# Mutating an antibody Fv against an Acuticoccus S4 domain protein

The target is an RNA-binding S4 domain-containing protein from Acuticoccus.

Target sequence, possibly a single domain: MADDATGQRLDKWLCYARFAKTRTVAQALVEGGKVRVNRVKITQPSRTVRTDDVLTIRLPRDVRVVRVIGFSDRRVSPAETAALYVILSDDG

Starting Fv, with heavy (H:) and light (L:) chains each numbered sequentially: VH: QVQLVQSGAEVKKPGSSVKVSCKASGGSINDLATSWVRQAPGQGLEWMGGIIAGFGIINYAQKFQGRVTITADESSAYMELSSLRSEDTAVYYCATFLIGSGELGLVYWGQGTLVTVSS VL: DIQMTQSPSTLSASVGDRVTITCRASQNIFKVLAWYQQKPGKAPNLLIYKASKLYTGVPSRFSGSGSGTEFTLTISSLQPDDLATYYCQQSYSLYTFGQGTKVEVK

This is the structural model for those sequences.
């Protein structure tokens, strides 16, 4: 797992947490204004995400509000995403 | 530095309701994840529910679902507990952390509000 | 709701002893666990977050470990100031406190 203190680039995190299939798609989400970090719209894919950041992610079929709890050095399986974030918008 | 100040102690009759306030200073309530935690005399800590006001997200512990209502305005969070019973006699705390701080624990605690339900 | 079970409920130890408190979760909470210290008449204070990270100003004799379902708080050398009740708390899915562990001096 990546170091919690340092965080991770937003585009990497989105890709590795499976909100985008590739880094390029993740970069497009960010540059297209589809992602907010702690309520602030972020258009720089290189913006560092840290533990306890709350992301709002606008997907084609869905809007997800998630709390970051971890980082990976690779794109994880669907089951492994539970180690990276907690969904706030669906489970309340 | 966030500081939390709660409303004063209350004495209530069974069947009534109580509303406890928690005023935040040194930060905006919208930047906080705020929880309500109670402690009956001689007992442990019990999470009741919480609000992430900046996201409009409110959650309740299953035990209190239906009796507790948590709200917030710009400066304060509120917890209202209805249909009070003697077992609800406790100190009620608000406790928060700053969203995005990298800390997943409740860092700032109010002074507590004693609610006594006399039967 | 995720249940948190602490053991022991009460612990008697001498000054200088190594003290260990265990907390078990009813399901995987990864490392989303905090430890609190509470002294009589006061609100709890955060000691440890993310299972093992020491909060600012907490003495280095406190440490935490574990992940998944089993977690430990250790006091390497008990001091008189450490007489308190200790709580674990998960925040992976909502919040749940353990029932507490009261540490007393022999």
């Amino acid at each position: 797992m990546a170091d919690d203190a340092t965080g991770q680039r937003l585009d990497k995190w989105l890709c590795y947490a499976r909100f985008a299939k590739t880094r390029t798609v993740a970069q497009a989400l960010v540059e297209g204004g589809k992602v907010r970090v702690n309520r602030v719209k972020i258009t720089q894919p290189s913006r560092t995400v840290r533990t306890d950041d709350v992301l709002t992610i606008r997907l084609p079929r869905d809007v997800r509000v998630v709390r970051v709890i971890g980082f990976s050095d690779r794109r994880v399986s669907p089951a492994e995403t539970a180690a990276l974030y907690v969904i706030l918008s669906d489970d309340g | 530095q966030v500081q939390l100040v709660q409303s004063g102690a209350e004495v209530k009759k069974p069947g009534s309701s109580v509303k406890v306030s928690c005023k935040a200073s040194g930060g905006s309530i919208n930047d906080l994840a705020t929880s309500w935690v109670r402690q009956a005399p001689g007992q442990g800590l019990e999470w009741m529910g919480g609000i992430i006001a900046g996201f409009g997200i409110i959650n309740y512990a299953q035990k209190f679902q239906g009796r507790v209502t948590i709200t917030a305005d710009e400066s304060s969070a509120y917890m209202e507990l209805s249909s009070l019973r003697s077992e609800d006699t406790a100190v009620y705390y608000c406790a928060t952390f700053l969203i995005g701080s990298g800390e997943l624990g409740l860092v700032y605690w109010g002074q507590g509000t004693l609610v006594t339900v006399s039967s | 709701d995720i249940q948190m079970t602490q053991s022991p409920s009460t612990l008697s130890a001498s000054v200088g002893d190594r003290v260990t408190i265990t907390c078990r979760a009813s399901q995987n909470i990864f490392k989303v666990l905090a430890w609190y210290q509470q002294k009589p008449g006061k609100a709890p204070n955060l000691l440890i977050y993310k299972a093992s990270k020491l909060y600012t100003g907490v003495p280095s004799r406190f440490s935490g470990s574990g992940s998944g379902t089993e977690f430990t708080l250790t006091i390497s050398s008990l001091q008189p100031d450490d007489l308190a009740t200790y709580y674990c708390q998960q925040s992976y899915s909502l919040y749940t406190f353990g029932q507490g562990t009261k540490v007393e001096v022999k």

All structures and binding outcomes here are computed predictions, untested by experiment.

## 1. H:Ser101Tyr

The mutant with H:Ser101Tyr should bind the target less tightly than the incumbent, the best design so far, which is initially the starting Fv. Ser101 in CDR-H3 only grazes target Asp52. With tyrosine, no reliable bound arrangement emerges, perhaps because the loop cannot accommodate a large ring here.

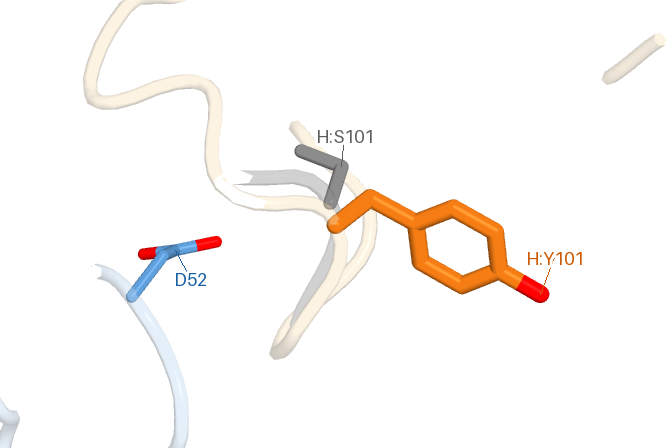
H:Ser101Tyr beside target Asp52, with the old side chain gray, the new one orange and target residues blue. Each close-up shows one of several predicted models, with close polar atoms joined by dashes; only those that persist from model to model count as bonds in the text.

## 2. H:Ile99Leu

Introduced into the incumbent, H:Ile99Leu produces no net change in predicted binding. The CDR-H3 isoleucine rests against target Val54, whereas leucine only brushes Asn38, Asp52 and Val54. A new hydrogen bond from the H:Gly102 backbone to target Thr51 may offset the looser fit. The incumbent stays.

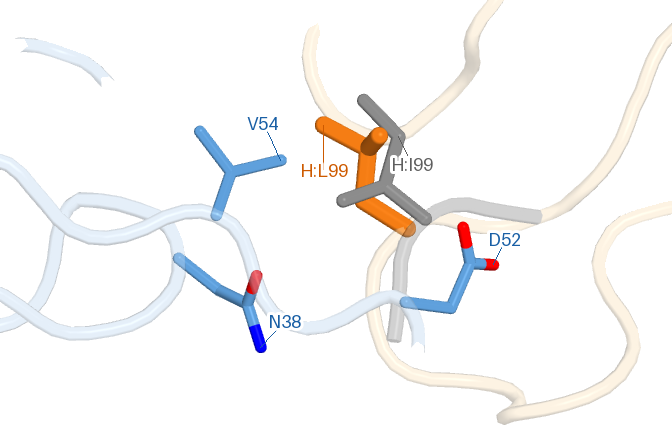
H:Ile99Leu with target Asn38, Asp52 and Val54.

## 3. H:Leu98Lys

H:Leu98Lys is probably neutral for binding, so it is not kept. Old and new residues at this CDR-H3 position both make only glancing contact with target Asp52. Lysine could pair with that carboxylate in principle, but no salt bridge forms.

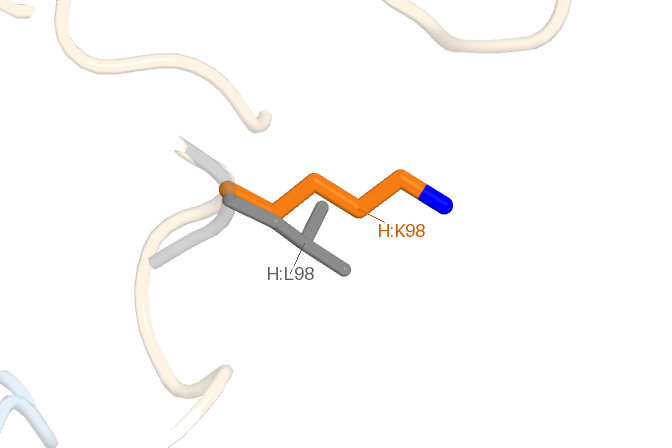
H:Leu98Lys, with no target residue near enough to be drawn.

## 4. L:Leu94Tyr

With L:Leu94Tyr, the Fv should bind about as tightly as the incumbent, which stays. Neither residue at this CDR-L3 position engages the target consistently, so the ring seems to add nothing. Elsewhere, H:Leu104 loses contact with target Thr51 at no evident cost.

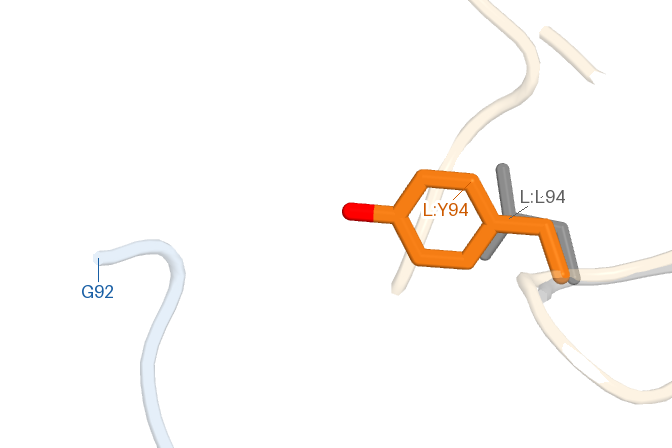
L:Leu94Tyr with target Gly92.

## 5. H:Gly100Arg

Introducing H:Gly100Arg produces a large loss in predicted binding, and the mutation is dropped. This CDR-H3 glycine hydrogen-bonds through its backbone to target Asp52, including to that residue's main chain. The arginine mutant has no dependable pose. Although its charge complements aspartate, its bulk may prevent the close approach that glycine allows.

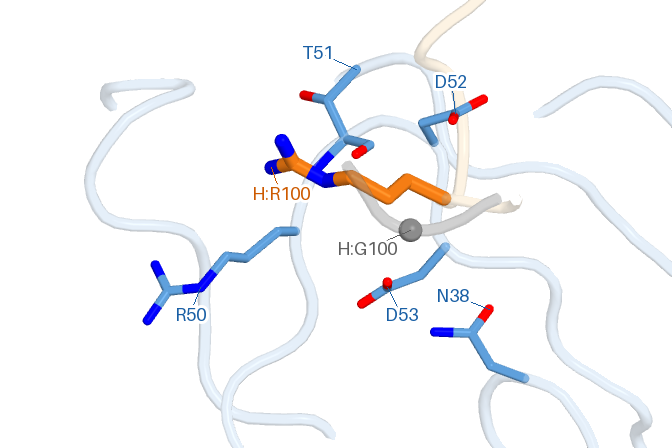
H:Gly100Arg laid onto the earlier design's pose, with target Asn38, Arg50, Thr51, Asp52 and Asp53.

## 6. L:Tyr92Met

L:Tyr92Met probably makes a worse binder and is set aside. The CDR-L3 tyrosine lies against target Ile69 and Val86 and hydrogen-bonds to the backbone of Ala82, in a helix. Methionine is hydrophobic but offers neither ring nor hydroxyl, and the mutant cannot be placed with confidence.

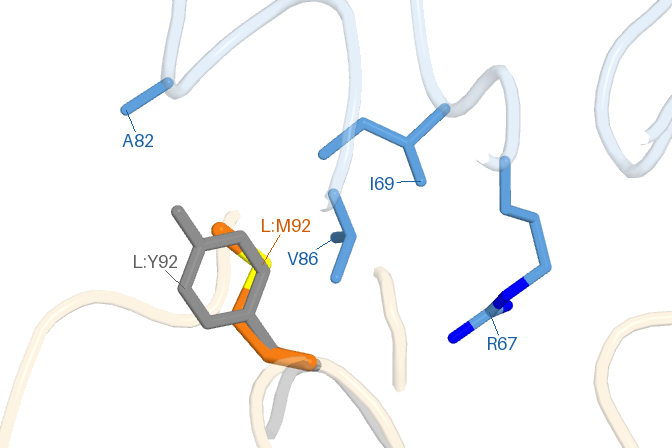
L:Tyr92Met with target Arg67, Ile69, Ala82 and Val86.

## 7. H:Gly54Ser

The H:Gly54Ser mutant should bind more weakly than the incumbent and is not retained. In CDR-H2, serine presses against target Arg39, which glycine merely skims. Meanwhile, H:Phe97 loses target Asp52, and H:Leu104 trades target Thr51 for Arg67. Even a small side chain may therefore disturb the loop or the seating of the heavy chain.

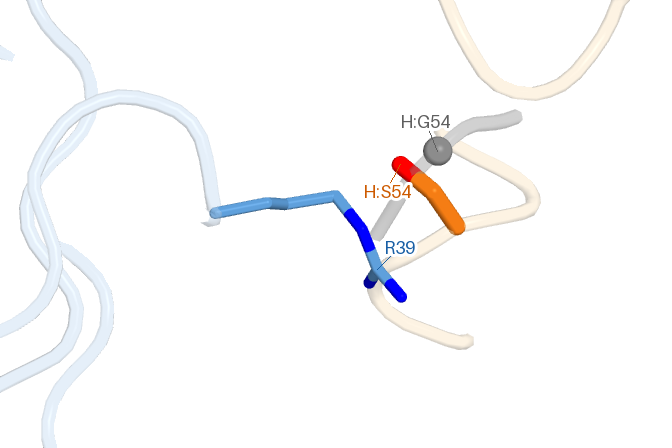
H:Gly54Ser with target Arg39.

## 8. L:Lys50Ala

Placed in the incumbent, L:Lys50Ala leaves predicted binding essentially unchanged. Shortening this CDR-L2 residue removes its contact with target Thr51, and H:Phe97 also leaves target Asp52. Neither contact appears essential in this design, but without a gain the lysine stays.

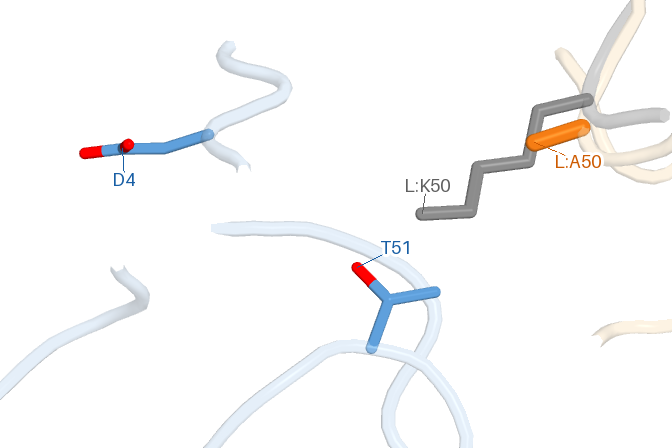
L:Lys50Ala with target Asp4 and Thr51.

## 9. L:Tyr92Thr

L:Tyr92Thr is likely to weaken binding and is discarded. Threonine keeps a hydroxyl but is probably too short to cover target Ile69 and Val86 or reach the Ala82 backbone. As with methionine, the pose is uncertain. The two mutants suggest that tyrosine's combination of reach, flat surface and polar tip matters.

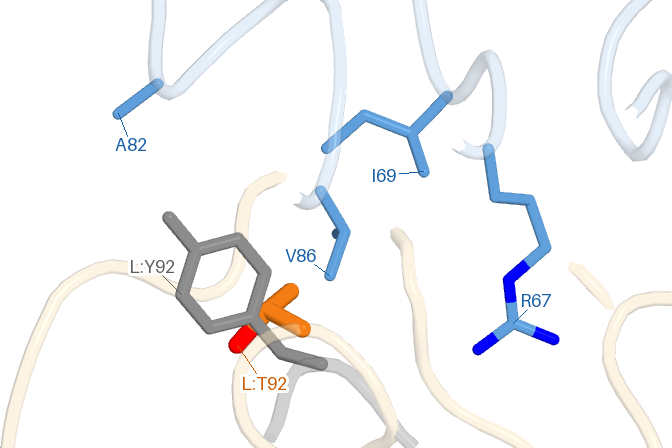
L:Tyr92Thr with target Arg67, Ile69, Ala82 and Val86.

## 10. H:Ile52Leu

The mutant carrying H:Ile52Leu should bind more tightly, and it becomes the incumbent. Both isomers at this CDR-H2 position sit just within reach of target Leu88. H:Leu104 gains contact with target Arg67, but it also does so in H:Gly54Ser, so the contacts do not explain the improvement.

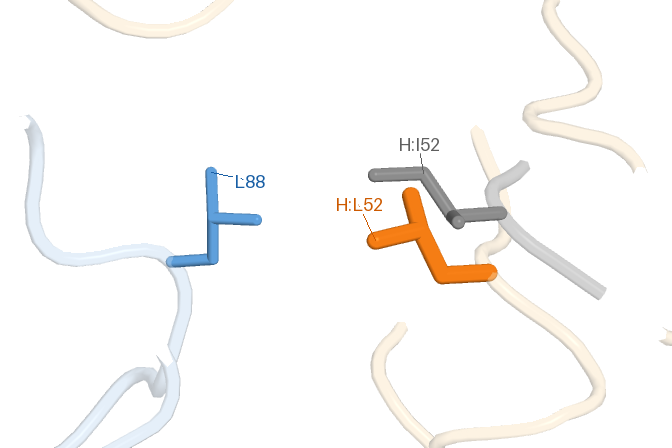
H:Ile52Leu with target Leu88.

## 11. L:Lys53Arg

Added to the new incumbent, L:Lys53Arg produces no clear shift in predicted binding and is left out. The CDR-L2 lysine has no persistent target contact, while arginine grazes target Asp4 and Ala5 without forming a salt bridge. The contact between H:Leu104 and target Arg67 disappears, again suggesting that it matters little.

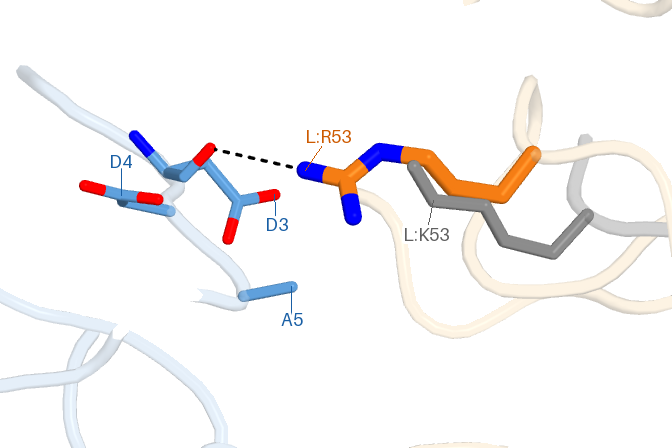
L:Lys53Arg with target Asp3, Asp4 and Ala5.

## 12. H:Gly54Gln

H:Gly54Gln probably makes a much worse binder, so glycine remains. Like serine, glutamine lies against target Arg39 more fully than glycine does, yet the longer residue carries the larger predicted penalty. Crowding, or a backbone shape that favors glycine, could account for both results.

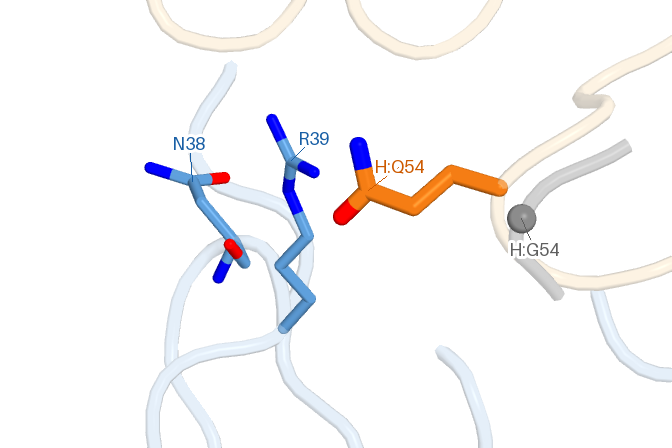
H:Gly54Gln with target Asn38 and Arg39.

## 13. H:Phe97Lys

With H:Phe97Lys, the Fv should bind more tightly than the incumbent, which it replaces. By this stage, the CDR-H3 phenylalanine makes only marginal contact with target Arg67. Lysine instead forms a salt bridge with target Asp52, the likely source of the gain. Lysine at neighboring H:98 makes no such bridge, so placement seems as important as charge.

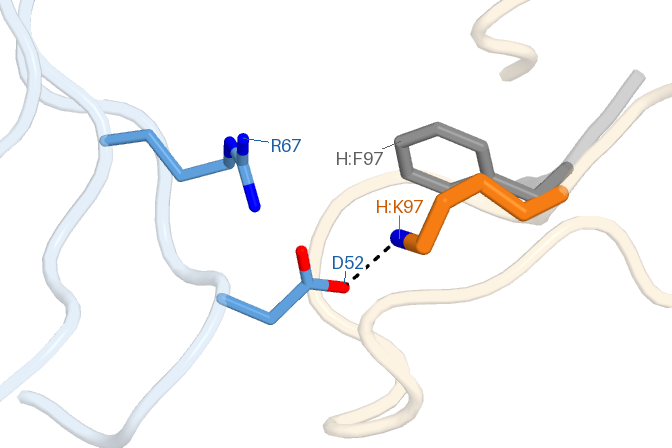
H:Phe97Lys with target Asp52 and Arg67.

## 14. H:Leu104Met

Introduced into that incumbent, H:Leu104Met produces a gain in predicted binding and is carried forward. The CDR-H3 leucine contacts target Thr51 and Asp52, while methionine keeps only Asp52. H:Ile99 now meets target Asn38, and H:Gly100 gives up its hydrogen bonds to Asp52. The flexible, unbranched methionine may let the loop settle differently, though these exchanges alone do not explain the gain.

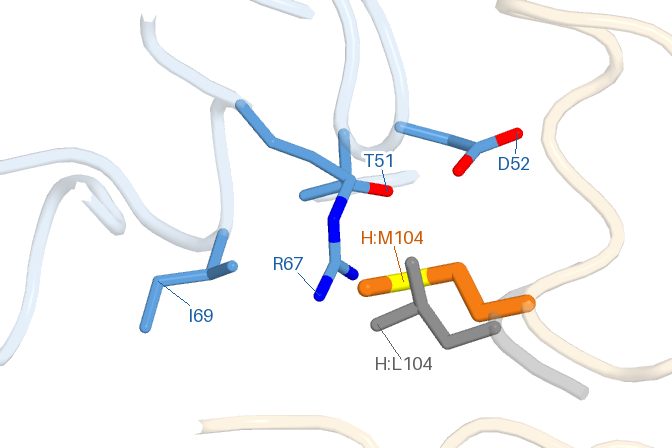
H:Leu104Met with target Thr51, Asp52, Arg67 and Ile69.

## 15. H:Gly100Pro

The H:Gly100Pro mutant should bind far more weakly than the incumbent and is rejected. Glycine now only skirts target Asn38, Asp52 and Asp53. Proline and H:Phe55 both settle against Asn38 as H:Ile99 loses it, and H:Ser101 gains a hydrogen bond to Asp52. That these additions do not help, together with the arginine result, suggests that the loop needs glycine's small size or backbone freedom.

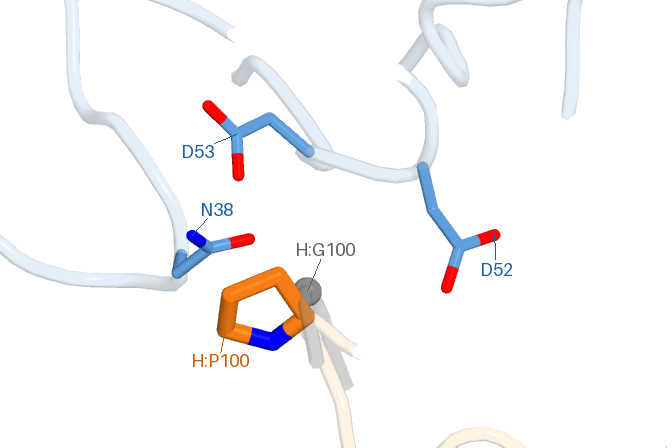
H:Gly100Pro with target Asn38, Asp52 and Asp53.

## 16. L:Val32Gln

L:Val32Gln is expected to be a much worse binder, and the incumbent stands. The CDR-L1 valine sits against target Ile69, a pairing of compact nonpolar side chains. Glutamine leaves the complex without a trustworthy pose, plausibly because a longer, polar residue suits that hydrophobic patch poorly.

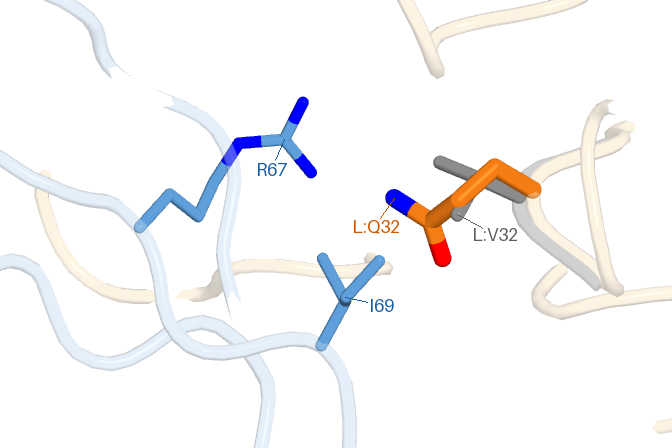
L:Val32Gln laid onto the earlier design's pose, with target Arg67 and Ile69.

## The resulting design

The best design combines H:Ile52Leu, H:Phe97Lys and H:Leu104Met. It has a confidently modelled interface and is predicted to bind far better than the starting Fv.

Its sequence: VH: QVQLVQSGAEVKKPGSSVKVSCKASGGSINDLATSWVRQAPGQGLEWMGGILAGFGIINYAQKFQGRVTITADESSAYMELSSLRSEDTAVYYCATKLIGSGEMGLVYWGQGTLVTVSS VL: DIQMTQSPSTLSASVGDRVTITCRASQNIFKVLAWYQQKPGKAPNLLIYKASKLYTGVPSRFSGSGSGTEFTLTISSLQPDDLATYYCQQSYSLYTFGQGTKVEVK

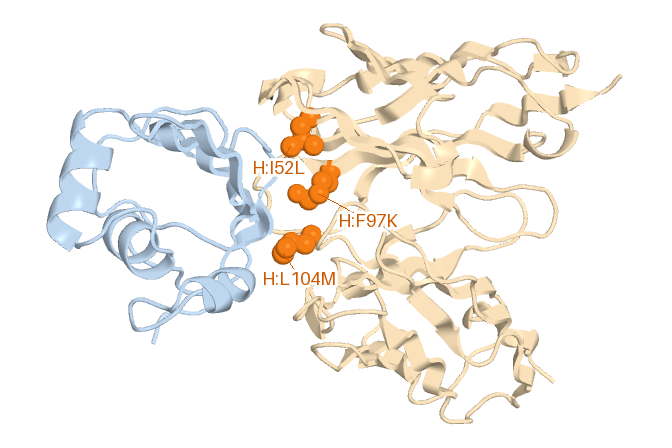
The whole final complex, with the target pale blue, the binder pale orange and side chains that differ from the start as orange spheres.

## What this target wants from a binder

The predictions favor a CDR-H3 organized around the strand residue Asp52 of the target. H:Lys97 supplies a salt bridge, the backbones of H:Ser101 and H:Gly102 supply hydrogen bonds, and flexible H:Met104 lies alongside. Nearby, H:Ile99 covers target Asn38 and Val54, where leucine does about as well.

In CDR-H2, leucine is preferred to isoleucine at H:52. The hydrophobic H:Phe55 and H:Ile57 span target Arg39, Val54, Val65 and Leu88, while H:Asp31 and the H:Asn30 backbone in CDR-H1 give Arg39 polar partners. These four positions are modelled contacts that no mutant tests.

On the light chain, the predictions favor nonpolar cover for target Ile69 and Val86: compact valine at L:32, and tyrosine at L:92, which also bonds to the Ala82 backbone. Two untested contacts flank them, L:Phe30 against target Ala82 and Ala83 and the L:Ser91 backbone bonded to Arg67. L:Lys50 ends with a salt bridge to target Asp4 and a hydrogen bond to Thr51, although alanine is tolerated there in the starting design.

The predictions argue against replacing glycine at H:54 or H:100, putting a large ring at H:101, placing a long polar residue at L:32, or giving up L:Tyr92. Positive charge appears to help when it reaches a specific partner, while merely bringing it near an acidic residue offers little.